This design run targeted the DUF1801 domain-containing protein from Deinococcus cavernae.

Target sequence: MLFTQEEVNQRIQTDYEKLLRILPFEIREALKPVINDSEEVKIRFGRPLKIKHHGKWHKYDLVIRQDHLTDFRSRIDHIRDDNRAGIDGTGHRISRIPSADGKGTDGFNIRIARLYLISD

Starting minibinder: KKQIYIVKMPVSDDPDDKNDDDDDDFDDAYKFFLSFVRSLARKKGLRLRKMRFFRTKNYYYLIIEFEEQ

A model of the two together, with the target as the first chain:
């Protein structure tokens, strides 16, 4: 009753979809074509969207607006007092970046977990 | 028969993304990965045989060994 490689591949894609589903539309569309190679997404108010592929950051032609932050926040169920959140059933982690004045949210960082099956 | 899995997640290199120190992030990542491991085991009714969790400069690694009942 062990996992097949196909089942692992399906789980990887299911976990990616859970992340994509909670992203604002413009950010989701930027991440979707590269998500299989993506490690981290940086979403910072007033700065270009950045996505890390193979250890290197890439800037996207999308400057993050407040409506992006509000939309993303509304889709995250619970953010802990230490600014950490997760996506249920996945290994992905979300960090909220407080604003410099401490009164709001400056952005989010998303660390993407990847599952590998290695047969013995 | 057994299977070995690796879960890999980056250590953040963004200074603005950081709480107080790396030990707190390590402990939190470990707890988060335990939840993930339990989800995997439950889906197939597998027994967790071994688990190793460690951090390199750039990545957290969780190595999981499952076996059939």
């Amino acid at each position: 009753m062990l996992f097949t490689q196909e089942e692992v591949n399906q789980r990887i894609q299911t976990d990616y979809e859970k992340l994509l589903r909670i992203l604002p539309f413009e950010i989701r569309e930027a991440l979707k074509p590269v998500i299989n190679d993506s490690e981290e997404v940086k979403i910072r108010f007033g700065r270009p969207l950045k996505i890390k592929h193979h250890g290197k950051w890439h800037k996207y032609d999308l400057v993050i607006r407040q409506d992006h932050l509000t939309d993303f926040r509304s889709r995250i169920d619970h953010i802990r007092d230490d600014n950490r959140a997760g996506i249920d059933g996945t290994g992905h982690r979300i960090s909220r970046i407080p604003s410099a004045d401490g009164k709001g949210t400056d952005g989010f960082n998303i660390r993407i977990a990847r599952l590998y099956l290695i047969s013995d | 028969k057994k299977q070995i899995y690796i879960v890999k997640m980056p250590v953040s290199d963004d200074p603005d993304d950081k709480n107080d120190d790396d030990d707190d992030d390590f402990d939190d990542a470990y707890k988060f990965f335990l939840s993930f491991v339990r989800s995997l085991a439950r889906k197939k009714g597998l027994r967790l045989r071994k688990m190793r969790f460690f951090r390199t400069k750039n990545y957290y690694y969780l190595i999981i060994e499952f076996e059939e009942q």

Every structure and every binding outcome described here was computed, not measured in a lab.

The p.Lys1Leu/p.Phe33Val mutant was predicted to bind the target less avidly than the running best, which at this point was the starting design. Lys1, in the binder's N-terminal loop, packed on the target's Leu2, and Leu1 still did. Phe33, on the helix, had only grazed the target's Gly91, and Val33 lost even that. A salt bridge from the binder's Asp25 to the target's Arg93 also disappeared. These small changes don't fully explain the drop. Neither swap was kept.

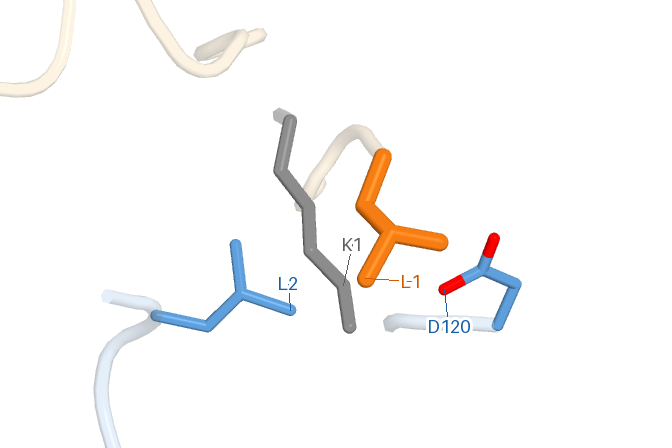
Close-up of p.Lys1Leu, with the old side chain in gray, the new one in orange and the target's Leu2 and Asp120 in blue. These views use one predicted model apiece and draw its polar contacts as dashes; some don't hold up in repeat predictions, and the text doesn't count them.

Predicted affinity class for p.Met9Gln/p.Asp28Trp/p.Phe36Asn/p.Tyr59Asn: compromised. On the binder's first strand, Gln9 kept Met9's packing on the target's Arg93, Arg111 and Ala113 and added hydrogen bonds. The losses lay elsewhere. On the helix, Asp28 had paired with Arg80, Arg84 and Arg93, while Trp28 could only pack there. Asn36 gave up Phe36's packing on Gly89, Thr90 and Gly91 for one hydrogen bond, and Asn59, on the third strand, lost Tyr59's contact with Glu39. Losing a negative charge among three arginines is a likely contributor. The starting design stayed in place.

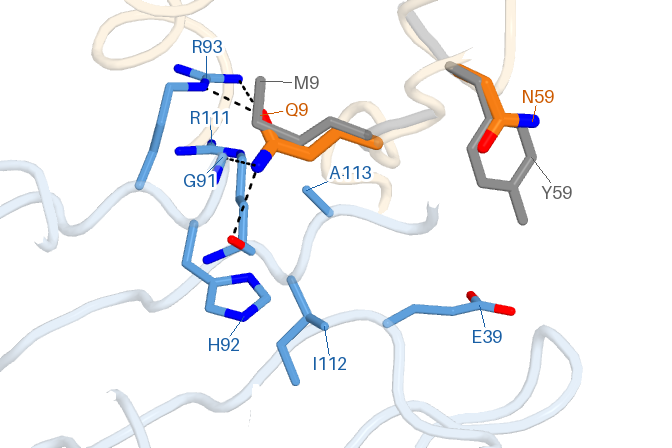
Close-up of p.Met9Gln and p.Tyr59Asn, with the target's Glu39, Gly91, His92, Arg93, Arg111, Ile112 and Ala113.

What the p.Leu46Thr/p.Tyr59Trp variant did to predicted binding, relative to the running best, was essentially nothing. Leu46, in a binder loop, packed on the target's Leu2 and Phe3; Thr46 packed on Met1 and Leu2 instead. Trp59 dropped Tyr59's hydrogen bond to Glu39 but still packed on it, and reached Arg114 too. One aromatic ring replacing another may have preserved enough contact. The swaps were not carried forward.

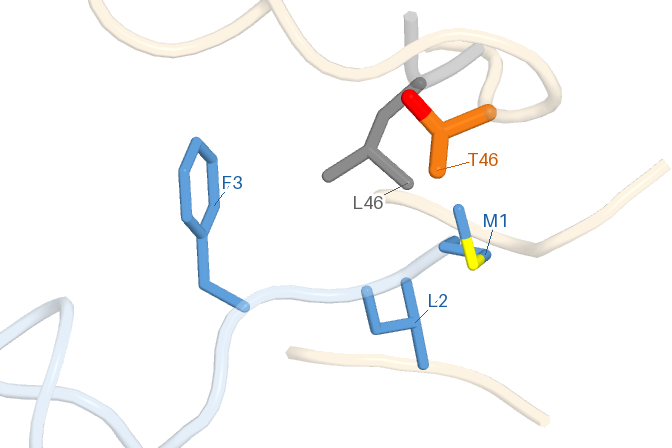
Close-up of p.Leu46Thr, with the target's Met1, Leu2 and Phe3.

The modeled complex suggested that p.Asn19Gly/p.Phe32Asp, versus the running best, would not change binding to the target. Position 19, in a loop, grazed the target's Arg84 with either residue. On the helix, Phe32 had packed on Gly86, Gly91, His92 and Arg93; Asp32 swapped that for a salt bridge with Arg93. The new charge pair may have offset the lost packing, especially as the binder's Asp28 let go of the same arginine. The running best was unchanged.

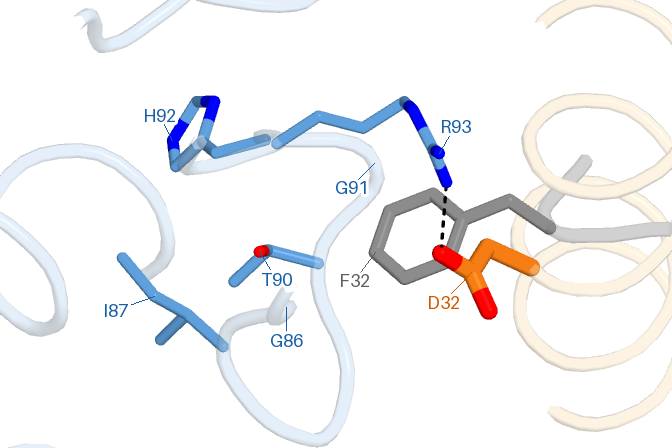
Close-up of p.Phe32Asp, with the target's Gly86, Ile87, Thr90, Gly91, His92 and Arg93.

The p.Lys2Phe/p.Val7Glu/p.Met9Phe/p.Glu68Pro mutant was predicted to bind the target far less avidly than the running best. Lys2, on the first strand, had a salt bridge with the target's Asp120 that Phe2 could not make. Glu7 gained one with Arg11 but sat near the like-charged Asp15. Phe9 kept only Ala113 of Met9's three packing partners, and Pro68 lost Glu68's hydrogen bonds to the backbone of Met1 and Leu2. With so much lost at once, no single swap can be blamed. All four were dropped.

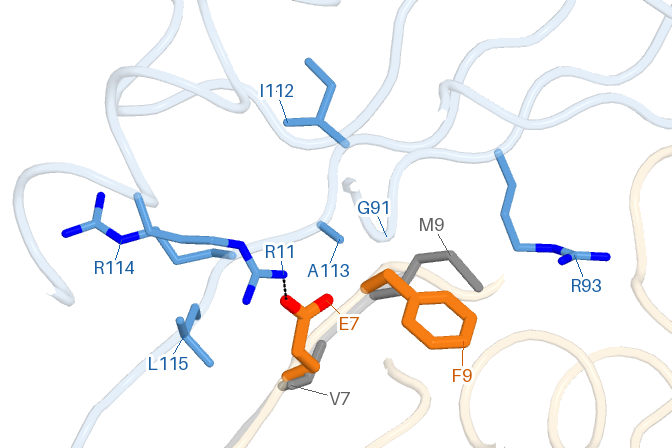
Close-up of p.Met9Phe and p.Val7Glu, with the target's Arg11, Gly91, Arg93, Ile112, Ala113, Arg114 and Leu115.

Predicted affinity class for p.Leu40Gln/p.Leu46Ile: compromised. Leu40, on the helix, packed on the target's Leu115, whereas Gln40 packed on Phe3. Ile46 touched Met1 and Leu2 rather than Leu2 and Phe3. Nearby, the binder's Gln3 lost its packing on Leu2, Phe3 and Leu117. A polar side chain at position 40 probably suits this greasy patch poorly, though the pair was tested together. The starting design remained the reference.

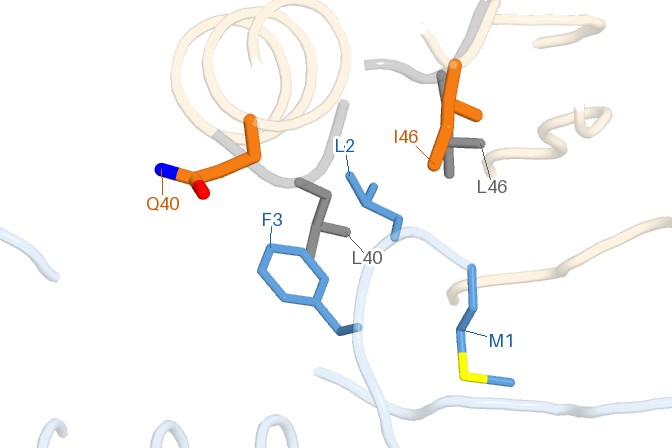
Close-up of p.Leu46Ile and p.Leu40Gln, with the old binder laid onto the new pose and the target's Met1, Leu2 and Phe3.

What the p.Asp16Leu/p.Leu46Thr variant did to predicted binding, relative to the running best, was essentially nothing. Asp16, in a loop, had only brushed the target's Arg44 and Arg47, and Leu16 made equally faint contact with Arg44 and Ile97. Thr46 again packed on Met1 and Leu2. With so little contact at position 16, its change of charge may simply have mattered little. Neither swap was adopted.

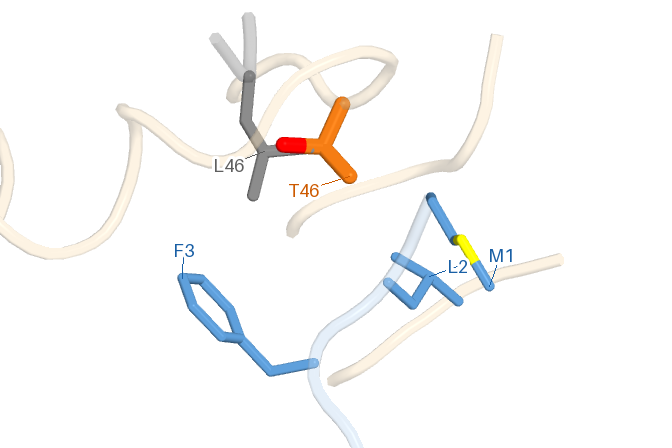
Close-up of p.Leu46Thr, with the target's Met1, Leu2 and Phe3.

The modeled complex suggested that p.Lys8Tyr/p.Asp14Tyr/p.Asn19Glu/p.Glu68Trp, versus the running best, would greatly loosen binding to the target. Tyr8, on the first strand, actually gained contacts with Arg114 and Tyr116 while keeping its backbone pairing. In the loop, however, Tyr14 replaced Asp14's salt bridge to Lys42 with packing on Lys42 and Trp57. Trp68 packed on Met1 and Leu2 but lost Glu68's hydrogen bonds. The missing charge at position 14 may be part of the story. Nothing was carried forward.

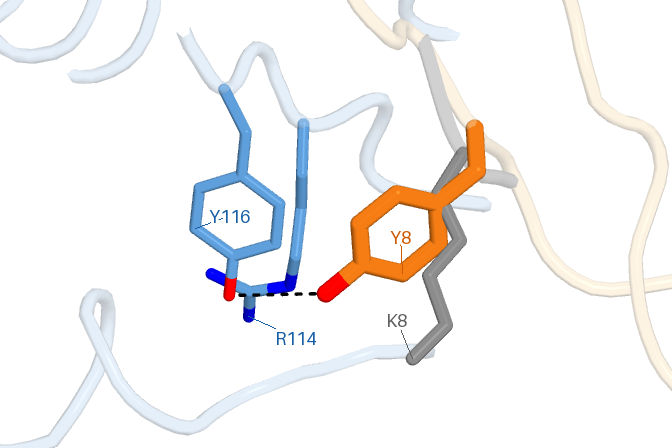
Close-up of p.Lys8Tyr, with the target's Arg114 and Tyr116.

The p.Asp14Glu/p.Asp17Glu/p.Leu40Met/p.Lys43Arg mutant was predicted to bind the target just as the running best did. Glu14 kept the negative charge but paired with the target's Arg44 instead of Lys42. Glu17 lost the faint touches Asp17 had made. On the helix, Met40 packed on Phe3 rather than Leu115, and Arg43 ended up near the like-charged Arg11. Keeping an acid at position 14 may have helped hold binding steady. The running best stood.

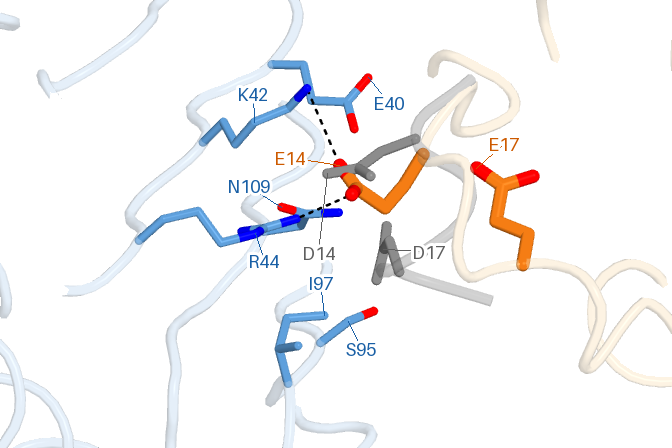
Close-up of p.Asp14Glu and p.Asp17Glu, with the target's Glu40, Lys42, Arg44, Ser95, Ile97 and Asn109.

Predicted affinity class for p.Lys2Tyr/p.Ile6Leu/p.Asn19His/p.Leu40Tyr: unaltered. Tyr2 gave up the salt bridge to the target's Asp120. Leu6, on the first strand, kept all of Ile6's contacts: backbone pairing with Tyr116 and packing on Tyr116 and Ile118. His19 packed on Arg84, and Tyr40 packed on Phe3 and Glu7. These gains may have covered the lost charge pair. The swaps were set aside.

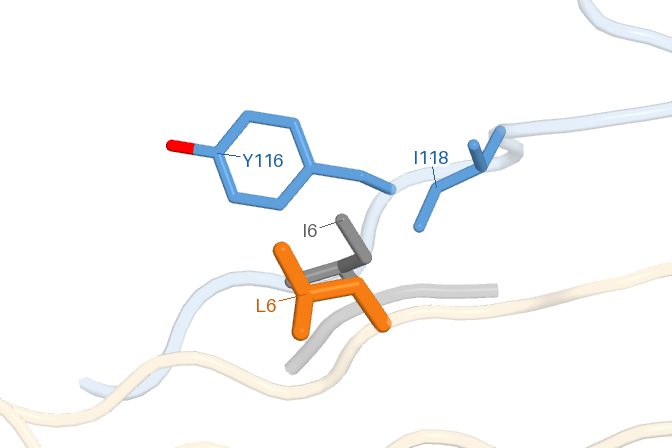
Close-up of p.Ile6Leu, with the target's Tyr116 and Ile118.

What the p.Gln3Met/p.Asp13Glu/p.Asp17Arg/p.Asp25Glu variant did to predicted binding, relative to the running best, was reduce it sharply. Met3, on the first strand, lost Gln3's hydrogen bond to the backbone of the target's Phe3. Glu13 kept a salt bridge with Lys52 but lost a hydrogen bond to Trp57. Arg17 landed near the like-charged Arg84, and Glu25 held only Arg111 of Asp25's three arginine partners. Positive charge at position 17 looks ill-suited to such a basic surface. None of the four was retained.

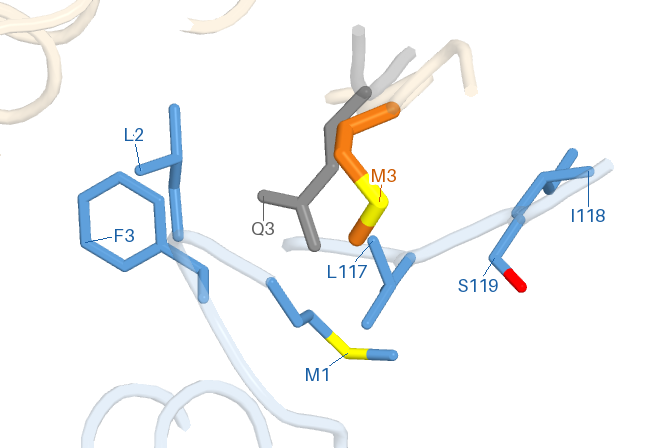
Close-up of p.Gln3Met, with the target's Met1, Leu2, Phe3, Leu117, Ile118 and Ser119.

The modeled complex suggested that p.Ile4Thr/p.Asp17Ala/p.Asp28Asn/p.Phe32Asp, versus the running best, would not change binding to the target. Thr4, on the first strand, kept Ile4's backbone pairing with, and packing on, the target's Ile118. Asn28 lost three salt bridges to arginines, but Asp32 made two, with Arg80 and Arg93. One acid may have stood in for the other. The starting design was still the one to beat.

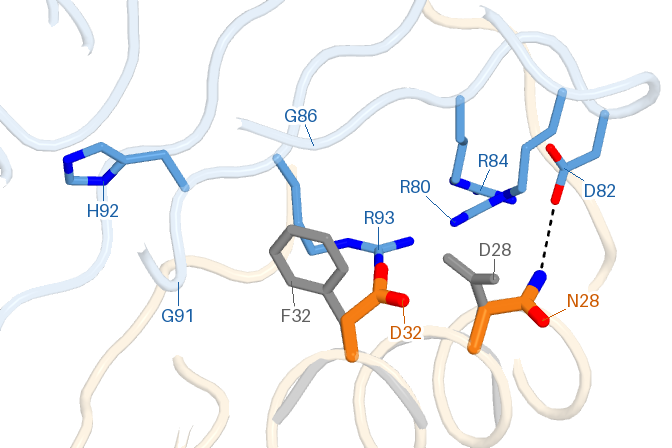
Close-up of p.Phe32Asp and p.Asp28Asn, with the target's Arg80, Asp82, Arg84, Gly86, Gly91, His92 and Arg93.

The p.Ile4Asp/p.Lys8Leu/p.Asp24Glu/p.Leu40Ile mutant was predicted to bind the target less avidly than the running best. Asp4 kept the backbone pairing with the target's Ile118 but no longer packed on it. Leu8 matched Lys8's contacts with Arg114 and Tyr116, Glu24 had no steady contact, and Ile40 moved from Leu115 to Phe3. A charged side chain beside Ile118 is a plausible weakness. The candidate was discarded.

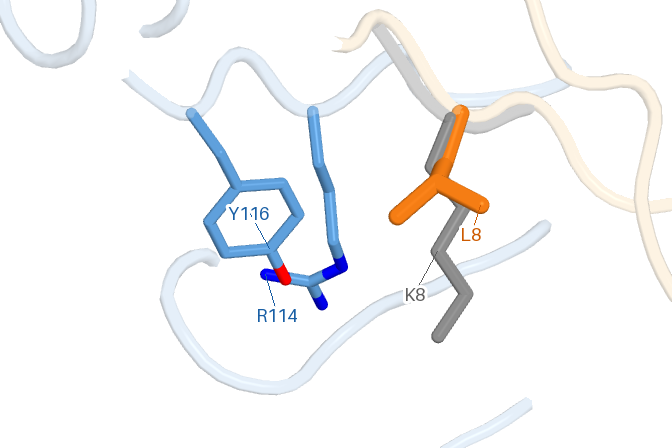
Close-up of p.Lys8Leu, with the target's Arg114 and Tyr116.

Predicted affinity class for p.Ile6Tyr/p.Lys44Met: unaltered. Tyr6 kept every contact Ile6 had made with the target's Tyr116 and Ile118. On the helix, Met44 still packed on Phe3 but lost Lys44's salt bridge with Glu7. The preserved packing at both positions may explain the steady result. Neither swap moved on.

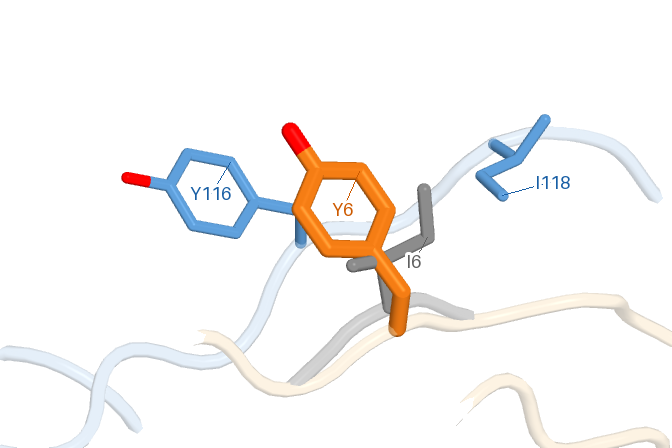
Close-up of p.Ile6Tyr, with the target's Tyr116 and Ile118.

What the p.Ile4Thr/p.Lys43Glu variant did to predicted binding, relative to the running best, was improve it. Thr4 again matched Ile4's contacts with the target's Ile118. On the helix, Lys43 had touched nothing steadily, while Glu43 packed on Phe3 and formed a salt bridge with Arg11. That new pairing of opposite charges is a likely contributor, though the swaps were not tested apart. Both were carried forward in the new running best.

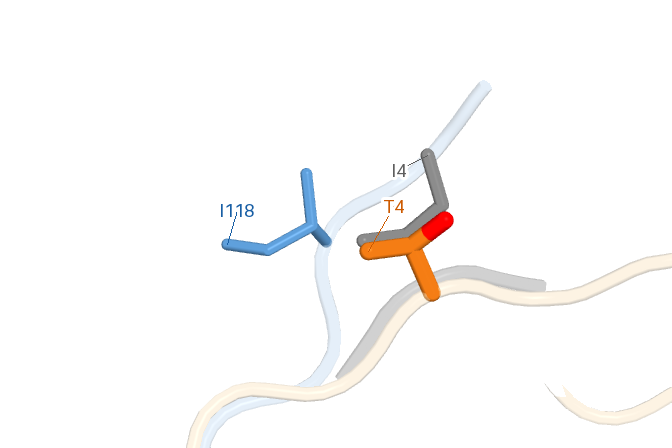
Close-up of p.Ile4Thr, with the target's Ile118.

The modeled complex suggested that p.Val11Asn/p.Asp22Gln/p.Ser39Gln/p.Tyr59Asn, versus the running best, would loosen binding to the target. Asp22, in a loop, had salt bridges with the target's Arg84 and Arg111 and a hydrogen bond to Ser95; Gln22 held none of them. Asn59 again lost contact with Glu39. Positions 11 and 39 had barely met the target to begin with. Losing the acid at position 22 probably hurt. The Thr4 and Glu43 design remained the running best.

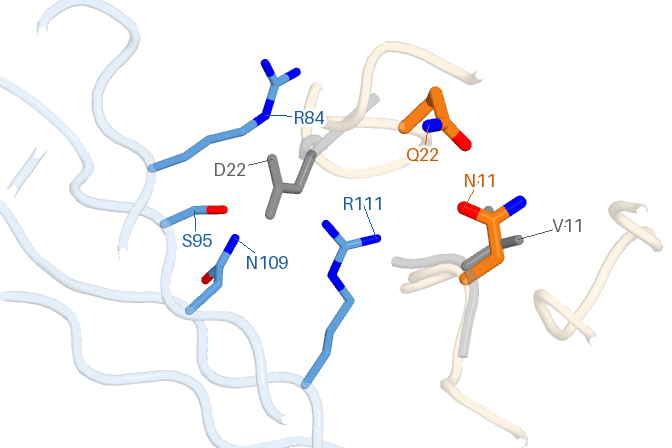
Close-up of p.Asp22Gln and p.Val11Asn, with the target's Arg84, Ser95, Asn109 and Arg111.

The p.Tyr5Leu/p.Ile6Met/p.Lys8Arg/p.Phe32Asp mutant was predicted to bind the target more avidly than the running best. Leu5 gave up Tyr5's contacts with the target's Phe3 but still packed on Leu115 and Leu117. Met6 kept Ile6's contacts, and Arg8 added a hydrogen bond to Tyr116. Asp32 exchanged packing for salt bridges with Arg80 and Arg93, and the neighboring Thr4 gained hydrogen bonds to Ser119. The added polar and charged contacts may outweigh the lost packing, but the credit can't be divided. All four swaps joined Thr4 and Glu43 in the running best.

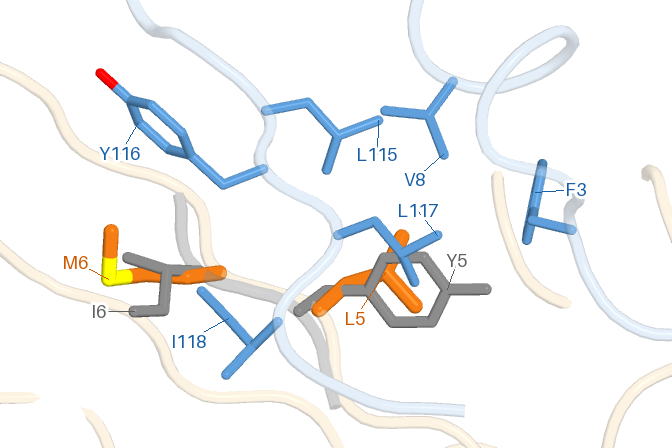
Close-up of p.Tyr5Leu and p.Ile6Met, with the target's Phe3, Val8, Leu115, Tyr116, Leu117 and Ile118.

Predicted affinity class for p.Gln3Glu/p.Val7Phe/p.Asp14Ala/p.Asp24Gln: severely compromised. Glu3 packed as Gln3 had, but lost the hydrogen bond to the backbone of the target's Phe3. Phe7 packed on Gly91 and Ala113. Ala14 lost salt bridges to Lys42 and Lys50, and Gln24 lost three, to Arg84, Arg93 and Arg111. The binder also shifted on the target. Removing two acids from a basic surface is a likely factor. The running best kept its place.

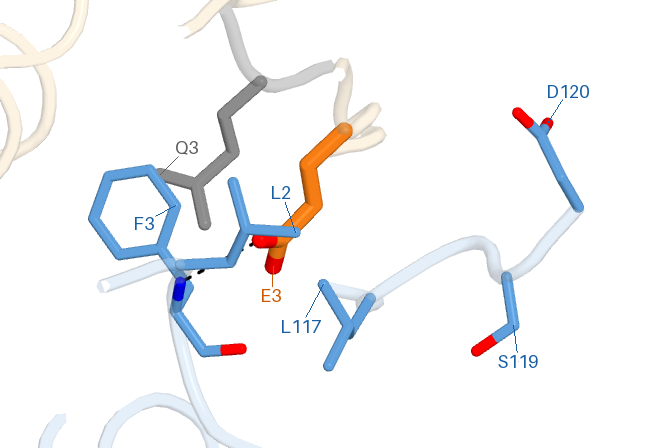
Close-up of p.Gln3Glu, with the target's Leu2, Phe3, Leu117, Ser119 and Asp120.

What the p.Thr4Phe/p.Met9Trp/p.Phe36Trp/p.Glu68Ile variant did to predicted binding, relative to the running best, was reduce it. Phe4 still paired with and packed on the target's Ile118 but lost Thr4's hydrogen bonds to Ser119. Trp9 kept Met9's partners, and Ile68 kept Glu68's packing on Leu2. Trp36 held Gly89 but no longer packed on Thr90 or Gly91. Phe4 cannot make a side-chain hydrogen bond, which may account for part of the loss. The four swaps were left out.

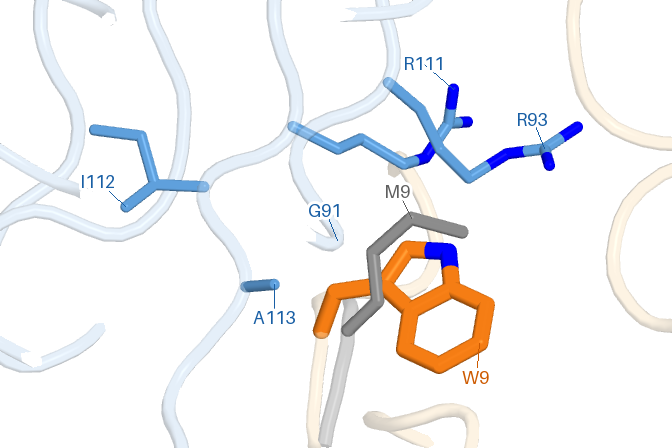
Close-up of p.Met9Trp, with the target's Gly91, Arg93, Arg111, Ile112 and Ala113.

The overall best was therefore the design carrying p.Ile4Thr/p.Tyr5Leu/p.Ile6Met/p.Lys8Arg/p.Phe32Asp/p.Lys43Glu, predicted to bind far better than the starting design.

Final design: KKQTLMVRMPVSDDPDDKNDDDDDDFDDAYKDFLSFVRSLAREKGLRLRKMRFFRTKNYYYLIIEFEEQ

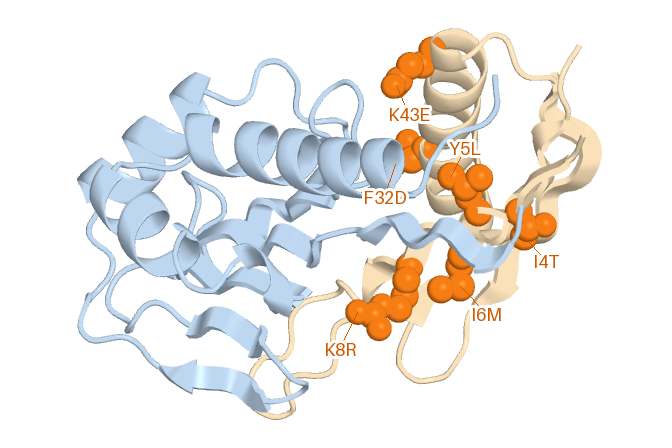
The whole final complex, with the target in pale blue, the binder in pale orange, and side chains that differ from the start as orange spheres.

What does this target want from a binder? The predictions favor a first strand that pairs with the target's 111–119 strand. Along it, Gln3 looks worth keeping, since both Met and Glu appeared in much weaker candidates. Position 4 suits Thr, while Asp and Phe came with losses. Position 6 accepts Ile, Leu, Tyr or Met, so packing seems to matter more than exact shape. Arg fits position 8, and Met9 is best left alone: Gln, Phe and Trp all arrived in weaker groups.

The predictions also favor acids facing the target's lysines and arginines, at positions 14, 22, 24 and 32. At position 14, Glu was tolerated, while Tyr and Ala came with large losses. Asp32 was neutral in two groups and part of an improvement in a third. On the helix, Glu43 can reach Arg11, and Phe36 covers the Gly89–Gly91 loop better than Asn or Trp appeared to. Position 59 seems to want an aromatic residue against Glu39.

The things to avoid are neutralizing those acids, placing positive charge at position 17, and disturbing Val7 or Glu68, whose replacements all came in weaker candidates. Most swaps were tested in groups, so these are leanings rather than proven rules for each residue.